Client: My target is ferredoxin:thioredoxin reductase from the Parcubacteria group. What chemical problem does its binding site pose for a 94-residue minibinder?

Target sequence: MIMAMTNDNEKIEEIIREYEEYAKKNGFSLNPNKKVAERIVKSLLEREKRFGQRYCPCRKITGNFEEDKKIICPCEFHRQEIKRNGHCLCELFVKA

Starting binder: SEEEQQMERQVREILRDAMIDYNLLQDEFMRRMRGGQNAQQQQQQQQQQQAELERIMRELMRESLRQQLGGNFNERLVDRAMRWFRRVQRQQQQ

The predicted pose of the binder on its target:
């Protein structure tokens, strides 16, 4: 069995379930397009491995934590973006 | 129309994926620049590299849009993509 690939897939599924629960609790939804949700979560996991936090893959890591803490998923902007546009920037979260 | 809505969705997906690719490239540039230079040199080199990265981003947007949209491609879509990209970067700095 290829454990390294299996572990990444299990982690991605775990994170997806985590964000599905968060979205439902807060009155919005995870993107129903599974391909999009998986791509975003995979990128979040990659940034967590490299930088120690799940930084939003559609935003720049600057190296200044006071700026970068704003983009740890769910980012500081997602509620306002969901309300205004129907989805957050990367489209992981969408209006219910 | 449903065709217009599907095209707008396709364009959004193309731009989002290109942004992710661009940010991965920028992450690598940041890692390389941190290894052995003072903050003043890093800032000047980062500004020069930022201009180069924006040219690369524009070409990535153009190539992705052209390849996936075919006859529906036009250069104005690239200009819109770059305005969107710059707006995203400014939002975080505020």
């Amino acid at each position: 069995m290829i454990m390294a690939m299996t572990n990444d897939n299990e982690k991605i599924e775990e994170i997806i379930r985590e964000y599905e629960e968060y979205a439902k609790k807060n009155g919005f939804s995870l993107n129903p397009n599974k391909k999009v949700a998986e791509r975003i979560v995979k990128s979040l996991l990659e940034r967590e491995k490299r930088f120690g936090q799940r930084y939003c893959p559609c935003r720049k890591i600057t190296g200044n934590f006071e700026e970068d803490k704003k983009i740890i998923c769910p980012c500081e902007f997602h509620r306002q973006e969901i309300k205004r546009n129907g989805h957050c920037l990367c489209e992981l979260f969408v209006k219910a | 129309s449903e065709e217009e809505q599907q095209m707008e969705r396709q364009v959004r997906e193309i731009l989002r994926d290109a942004m992710i690719d661009y940010n991965l490239l920028q992450d690598e540039f940041m890692r390389r620049m941190r290894g052995g230079q003072n903050a003043q040199q890093q800032q000047q080199q980062q500004q020069q590299q930022q201009a180069e990265l924006e040219r690369i981003m524009r070409e990535l947007m153009r190539e992705s849009l052209r390849q996936q949209l075919g006859g529906n491609f036009n250069e104005r879509l690239v200009d819109r993509a770059m305005r969107w990209f710059r707006r995203v970067q400014r939002q975080q700095q505020q």

Consultant: The site combines helices rich in charged side chains with loops that expose backbone, cysteines, proline and leucine. A binder has to cover the nonpolar parts while replacing the water it strips from polar ones. The starting design approaches with its first and third helices. All the structures and binding outcomes here are computed, not measured. Each candidate is compared with the parent sequence, meaning the best design up to that point.

Client: What do Met19His, Asp27Ile and Gln92Tyr do together?

Consultant: This candidate is predicted to bind far worse. In the parent, Met19 rests on the target's Cys58, Asp27 forms a salt bridge with its Arg47, and Gln92 hydrogen-bonds to its Lys60 backbone. The candidate cannot be placed reliably on the target, so the new contacts are unknown, and no single mutation can be blamed.

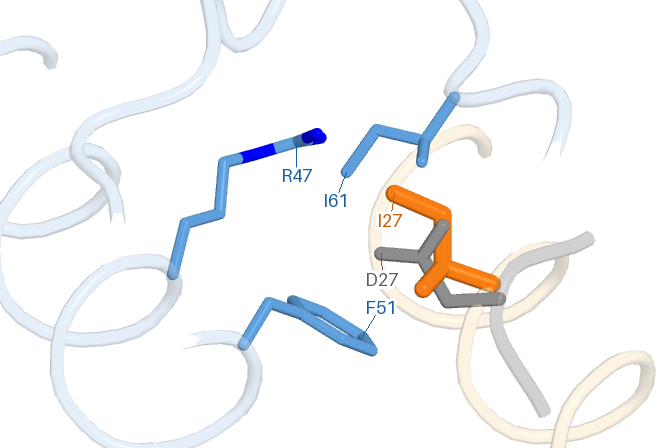
Asp27Ile is shown with target Arg47, Phe51 and Ile61, with the old side chain gray, the new one orange and target residues blue. Each close-up shows one of several predicted models, with close polar atoms joined by dashes; only those that persist from model to model count as bonds in the text.

Client: What about Trp84Thr, in the third helix?

Consultant: It ranks higher and becomes the parent sequence. The tryptophan lies against target Leu89, whereas threonine has no lasting target contact, and binder Met19 now reaches Leu89. Removing the bulky ring may let the methionine settle onto that nonpolar surface.

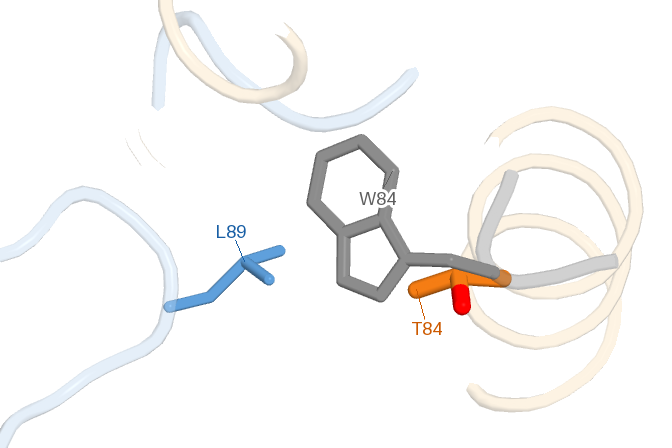
Trp84Thr is shown beside target Leu89.

Client: And Arg31Glu, in the first helix?

Consultant: The ranking is essentially unchanged, so the parent stays. Arginine sits near the like charge of target Arg50, while glutamate forms a salt bridge with it and touches target Phe51. That looks favorable, and the contacts don't explain why no gain follows.

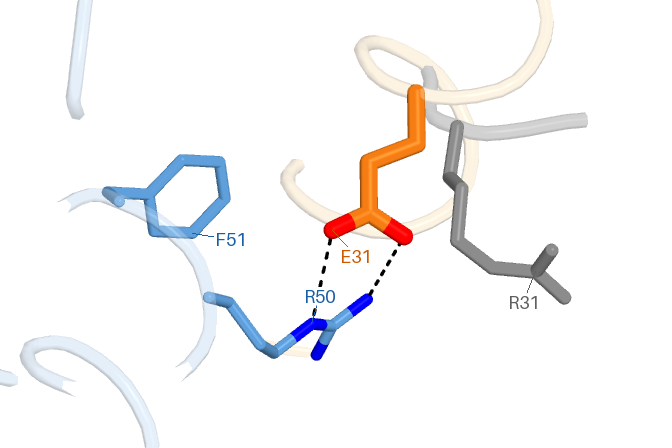
Arg31Glu appears with target Arg50 and Phe51.

Client: How does Gln92Ile fare, near the end of the third helix?

Consultant: It is expected to be a weaker binder. Glutamine hydrogen-bonds to target Asp68 and to the backbone of target Lys60 and Glu67. Isoleucine lies against target Arg59 and Leu89 instead, and binder Val88 loses its contact with Leu89. A hydrocarbon side chain apparently cannot make up for the amide's polar network.

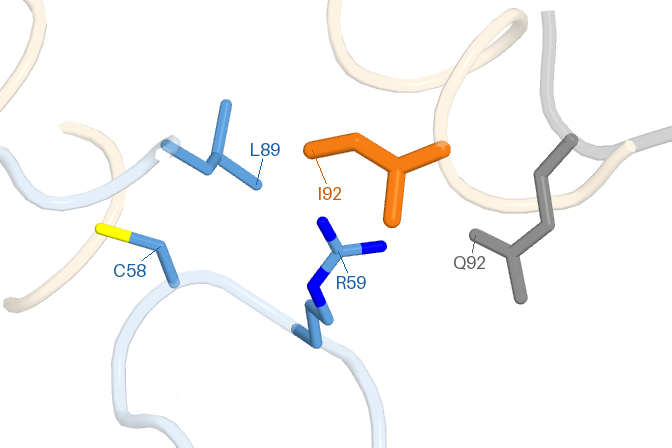
Gln92Ile is shown with target Cys58, Arg59 and Leu89, with the old binder laid onto the new pose.

Client: What if Asp17Glu, Gln26His and Arg31Glu are combined in the first helix?

Consultant: That candidate is predicted to bind better, and all three mutations carry forward. Glu17 keeps the salt bridge to target Arg39, His26 rests against target Lys60 where glutamine only grazes it, and Glu31 pairs with target Arg50. Since Arg31Glu alone makes no clear difference, the gain presumably needs at least one of the other two, but their shares can't be separated.

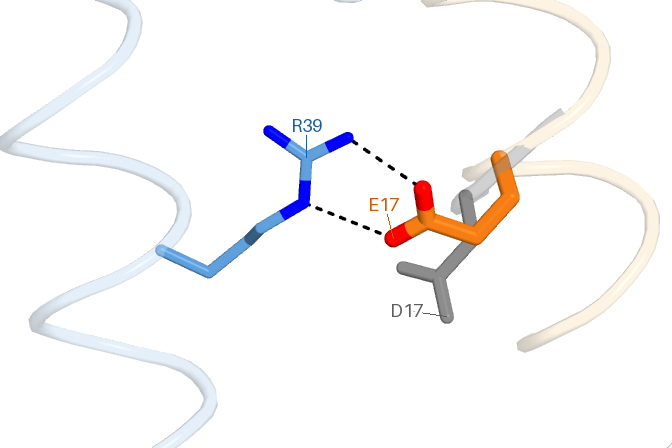
Asp17Glu is shown beside target Arg39.

Client: What comes of Arg16Lys, Glu31Ser and Gln92Met?

Consultant: The candidate ranks far lower, with no dependable binding pose. The parent's Arg16 lies along target Val36, Cys58 and Cys90 and pairs with target Glu91. Lysine keeps the charge but shortens the reach, serine cannot form the salt bridge to target Arg50, and methionine lacks glutamine's amide. Any of these could contribute.

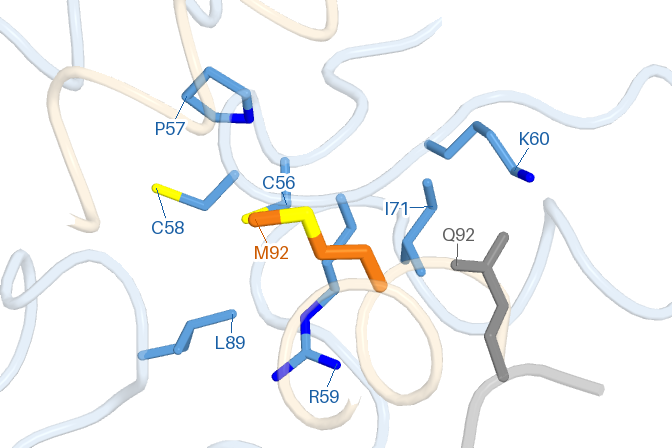
Gln92Met is laid onto the earlier design's pose, near target Cys58, Arg59, Lys60 and Ile71.

Client: And Glu28Ile, in the first helix?

Consultant: It is predicted to bind worse. Glutamate only brushes target Arg50, while isoleucine makes fuller contact with it. A negative charge near that arginine is probably worth more than the added packing, even without a close salt bridge.

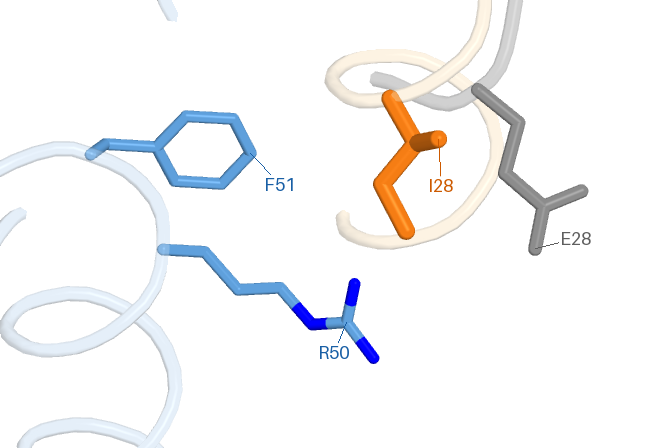
Glu28Ile appears with target Arg50 and Phe51.

Client: What does Met19Gln do, in the same helix?

Consultant: It is expected to give a much weaker binder. Methionine covers target Cys58 and Leu89, but glutamine just grazes target Pro57. The binder shifts, and although it gains polar contacts elsewhere, its Arg12 loses the salt bridge to target Glu91. The two side chains are similar in size, which suggests that this spot needs nonpolar character.

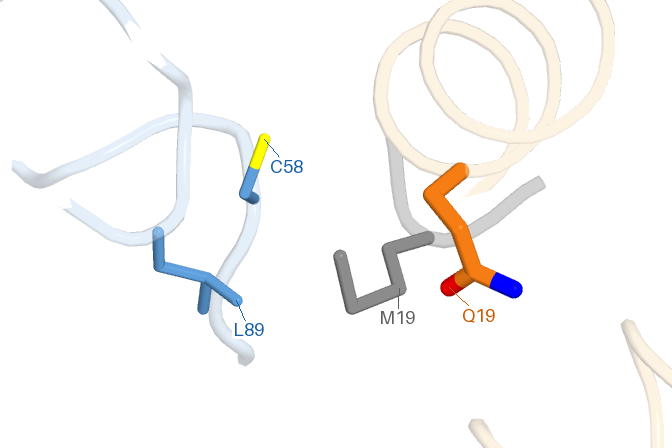
Met19Gln is shown with target Cys58 and Leu89.

Client: How about Met19Phe with Ile20Val?

Consultant: This pair ranks far lower. Phenylalanine still reaches target Cys58 and Leu89, but valine keeps only target Pro57, giving up isoleucine's contacts with target Arg39 and Cys58. Binder Arg16 also leaves Cys58. The rigid ring, the shorter branch or both may spoil the fit, so being nonpolar seems insufficient here.

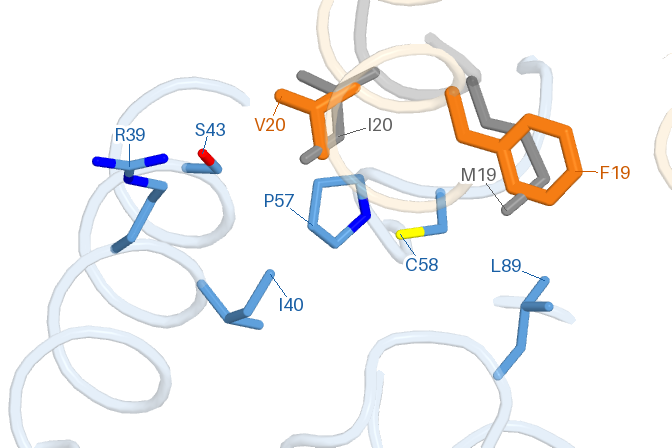
Ile20Val and Met19Phe appear with target residues including Arg39, Pro57, Cys58 and Leu89.

Client: What happens with Gln41Arg, in the second helix?

Consultant: Predicted binding stays about level, and the mutation is not kept. Neither side chain makes sustained contact with the target, which fits a position outside the interface.

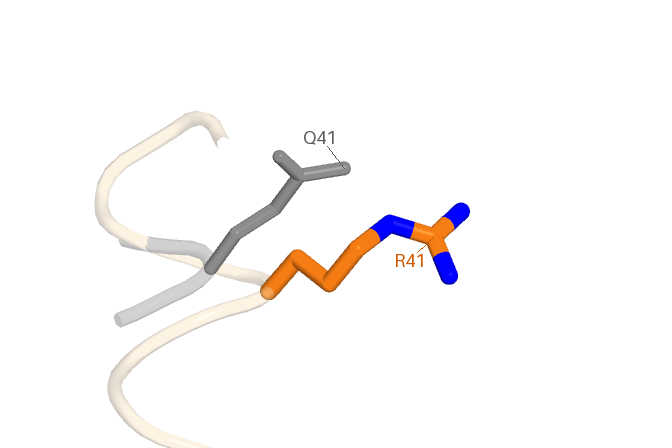
Gln41Arg is shown with no target residue close enough to draw.

Client: And Glu17Ile with Glu28Pro?

Consultant: Together they are predicted to bind far worse, and no trustworthy pose emerges. Isoleucine cannot keep the salt bridge from binder position 17 to target Arg39. Proline removes the acid near target Arg50 and, lacking a backbone NH, may disrupt the first helix. These possible costs can't be told apart.

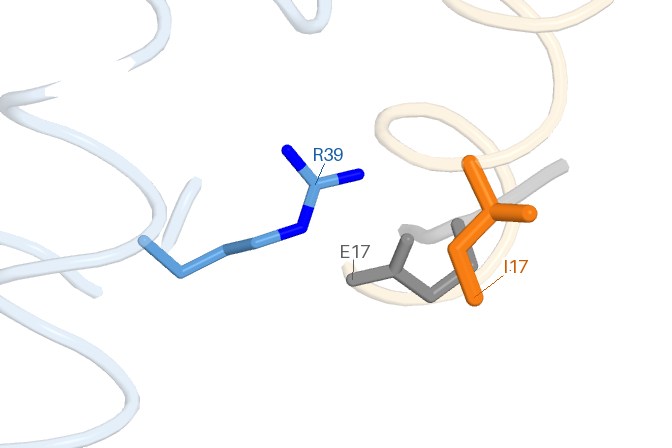
Glu17Ile is laid onto the earlier design's pose beside target Arg39.

Client: Where do Arg16Lys and Val88Trp leave the design?

Consultant: It ranks much lower, and its placement is uncertain. In the parent, Arg16 both covers nonpolar surface and pairs with target Glu91, while Val88 sits against target Arg59 and Leu89. Lysine may fill arginine's role poorly, or tryptophan may crowd the interface. Both candidates containing Arg16Lys fall sharply, but neither isolates it.

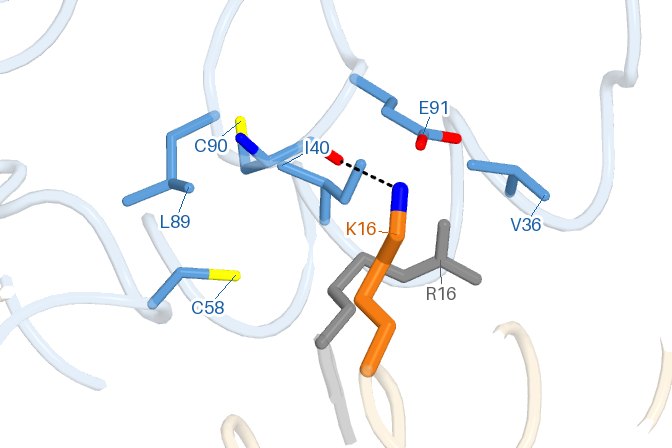
Arg16Lys is shown with target residues including Val36, Cys58, Cys90 and Glu91.

Client: What about Arg12Tyr, Met19Leu and Gln92Phe?

Consultant: This is expected to be a weaker binder. Tyr12 touches target His87 and Glu91 and hydrogen-bonds to the target's Leu89 backbone, but gives up arginine's salt bridge. Leu19 keeps target Cys58 and loses Leu89. Phe92 abandons glutamine's hydrogen bonds for another patch, including target Glu81, Asn85 and His87. The new contacts seem not to repay the combined losses.

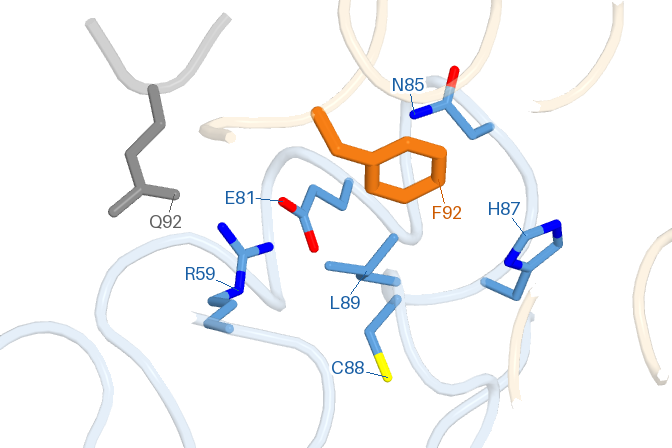
Gln92Phe appears with target Glu81, Asn85, His87 and Leu89, with the old binder laid onto the new pose.

Client: How do Val88Ala and Gln91Glu fare, in the third helix?

Consultant: The candidate ranks higher, and both mutations enter the parent sequence. Alanine only skims target Arg59 and Leu89, which valine contacts more fully. The binder's new Glu91 stays against target Phe77 but brings a like charge close to target Glu81. Those contacts don't explain the gain. Binder Asn23 does add a hydrogen bond to the target's Lys60 backbone, so the binder may seat itself a little differently, though its Arg16 and Ile20 lose contact with target Cys58.

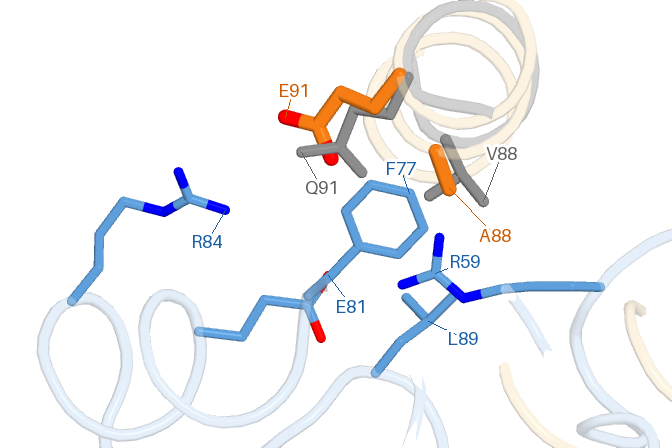
Gln91Glu and Val88Ala are shown with target Arg59, Phe77, Glu81, Arg84 and Leu89.

Client: What do Tyr22Leu, Leu24Phe and Gln50His do?

Consultant: This candidate is predicted to bind worse. Phe24 spreads over target Ser43, Glu46, Arg47 and Pro57, whereas leucine hardly reaches target Arg50. However, target Lys60 loses its light contact with binder Tyr22 and its hydrogen bonds with binder Gln50 and Asn23. The losses around that lysine may outweigh the added aromatic surface.

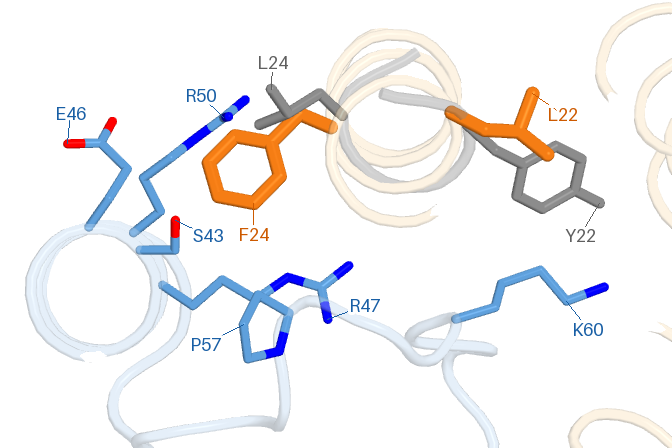
Leu24Phe and Tyr22Leu appear with target residues including Ser43, Glu46, Arg47 and Lys60.

Client: And Arg12Lys, Glu17Gln and Asn23Gln?

Consultant: A far weaker binder is expected, with no reliable pose. The parent's Arg12 and Glu17 form salt bridges with target Glu91 and Arg39 respectively, and its Asn23 hydrogen-bonds along the target backbone from Pro57 to Lys60. Each mutation looks conservative, but one changes a charged group's shape, one removes a charge and one lengthens an amide side chain. Any could upset a closely spaced polar contact.

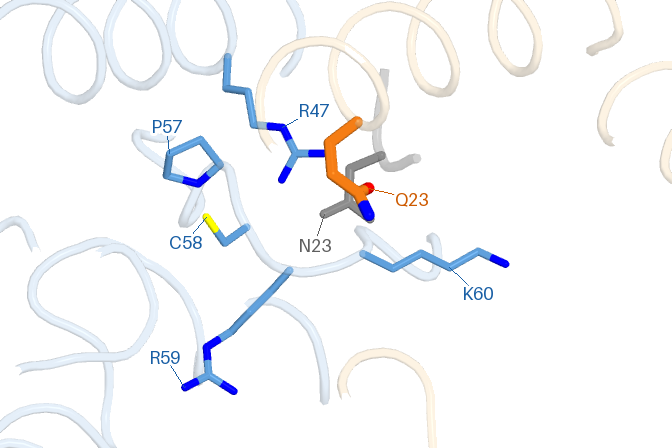
Asn23Gln is shown with target Arg47, Pro57, Cys58, Arg59 and Lys60.

Client: What is the result of Gln6Glu with Gln49Val?

Consultant: It ranks about the same, and the parent is retained. These positions, in the binder's first and second helices, have no persistent target contact before or after mutation.

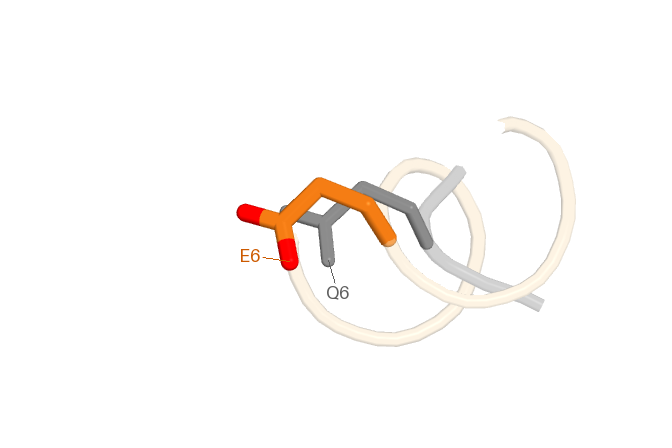
Gln6Glu is shown with no target residue near enough to draw.

Client: How about Asp27Tyr, in the first helix?

Consultant: It is predicted to bind far worse. Aspartate pairs with target Arg47 and touches target Phe51. Tyrosine keeps Phe51 and reaches target Ile61, but the salt bridge disappears, as do more distant contacts such as binder Gln50 with target Lys60. The lost charge probably matters, and the ring's bulk may add to the cost.

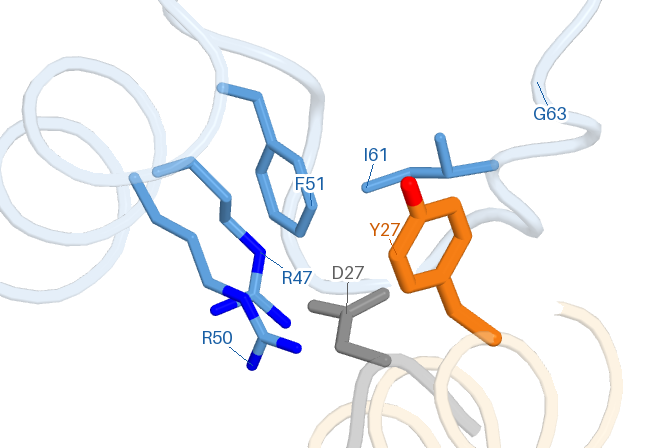
Asp27Tyr appears with target residues including Arg47, Phe51 and Ile61.

Client: Which design is best overall?

Consultant: It is the one carrying Asp17Glu, Gln26His, Arg31Glu, Trp84Thr, Val88Ala and Gln91Glu. It is predicted to bind far better than the starting design, and its interface is modelled with confidence.

Final sequence: SEEEQQMERQVREILREAMIDYNLLHDEFMERMRGGQNAQQQQQQQQQQQAELERIMRELMRESLRQQLGGNFNERLVDRAMRTFRRAQREQQQ

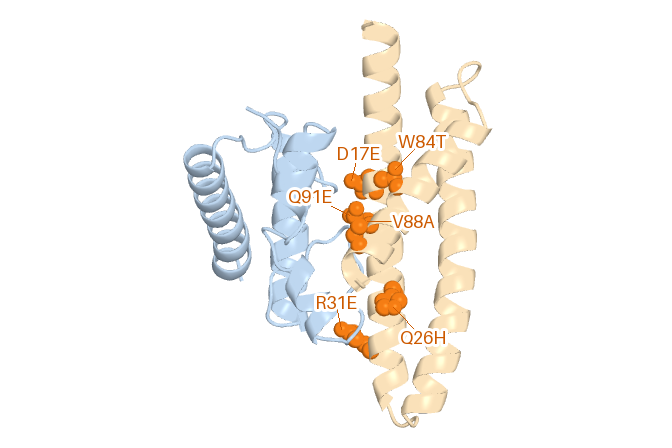
The whole final complex is shown with the target pale blue, the binder pale orange and side chains that differ from the start as orange spheres.

Client: So what does this target want from a binder?

Consultant: The predictions favor a first helix with a fitted nonpolar center surrounded by complementary charges. Binder Met19 covers target Cys58 and Leu89, with binder Ile20 against target Pro57. Acids at binder positions 17 and 27 meet target Arg39 and Arg47, and those at 28 and 31 meet target Arg50. Binder Arg12 and Arg16 pair with target Glu91. Amides suit the exposed target backbone: binder Asn23 follows the loop from Pro57 to Lys60, and Gln92 reaches that lysine from the binder's third helix.

Single mutations give the clearest case for keeping Met19, Asp27, Glu28 and Gln92 in the binder, and for threonine over tryptophan at 84. Support for its Arg12, Arg16, Glu17, Ile20, Asn23, His26, Ala88 and Glu91 comes from combined mutations and is less certain. The predictions argue against making position 19 polar, or trading the acids at 27 and 28 or the amide at 92 for hydrophobic packing. They show little to gain from changing positions that do not touch the target.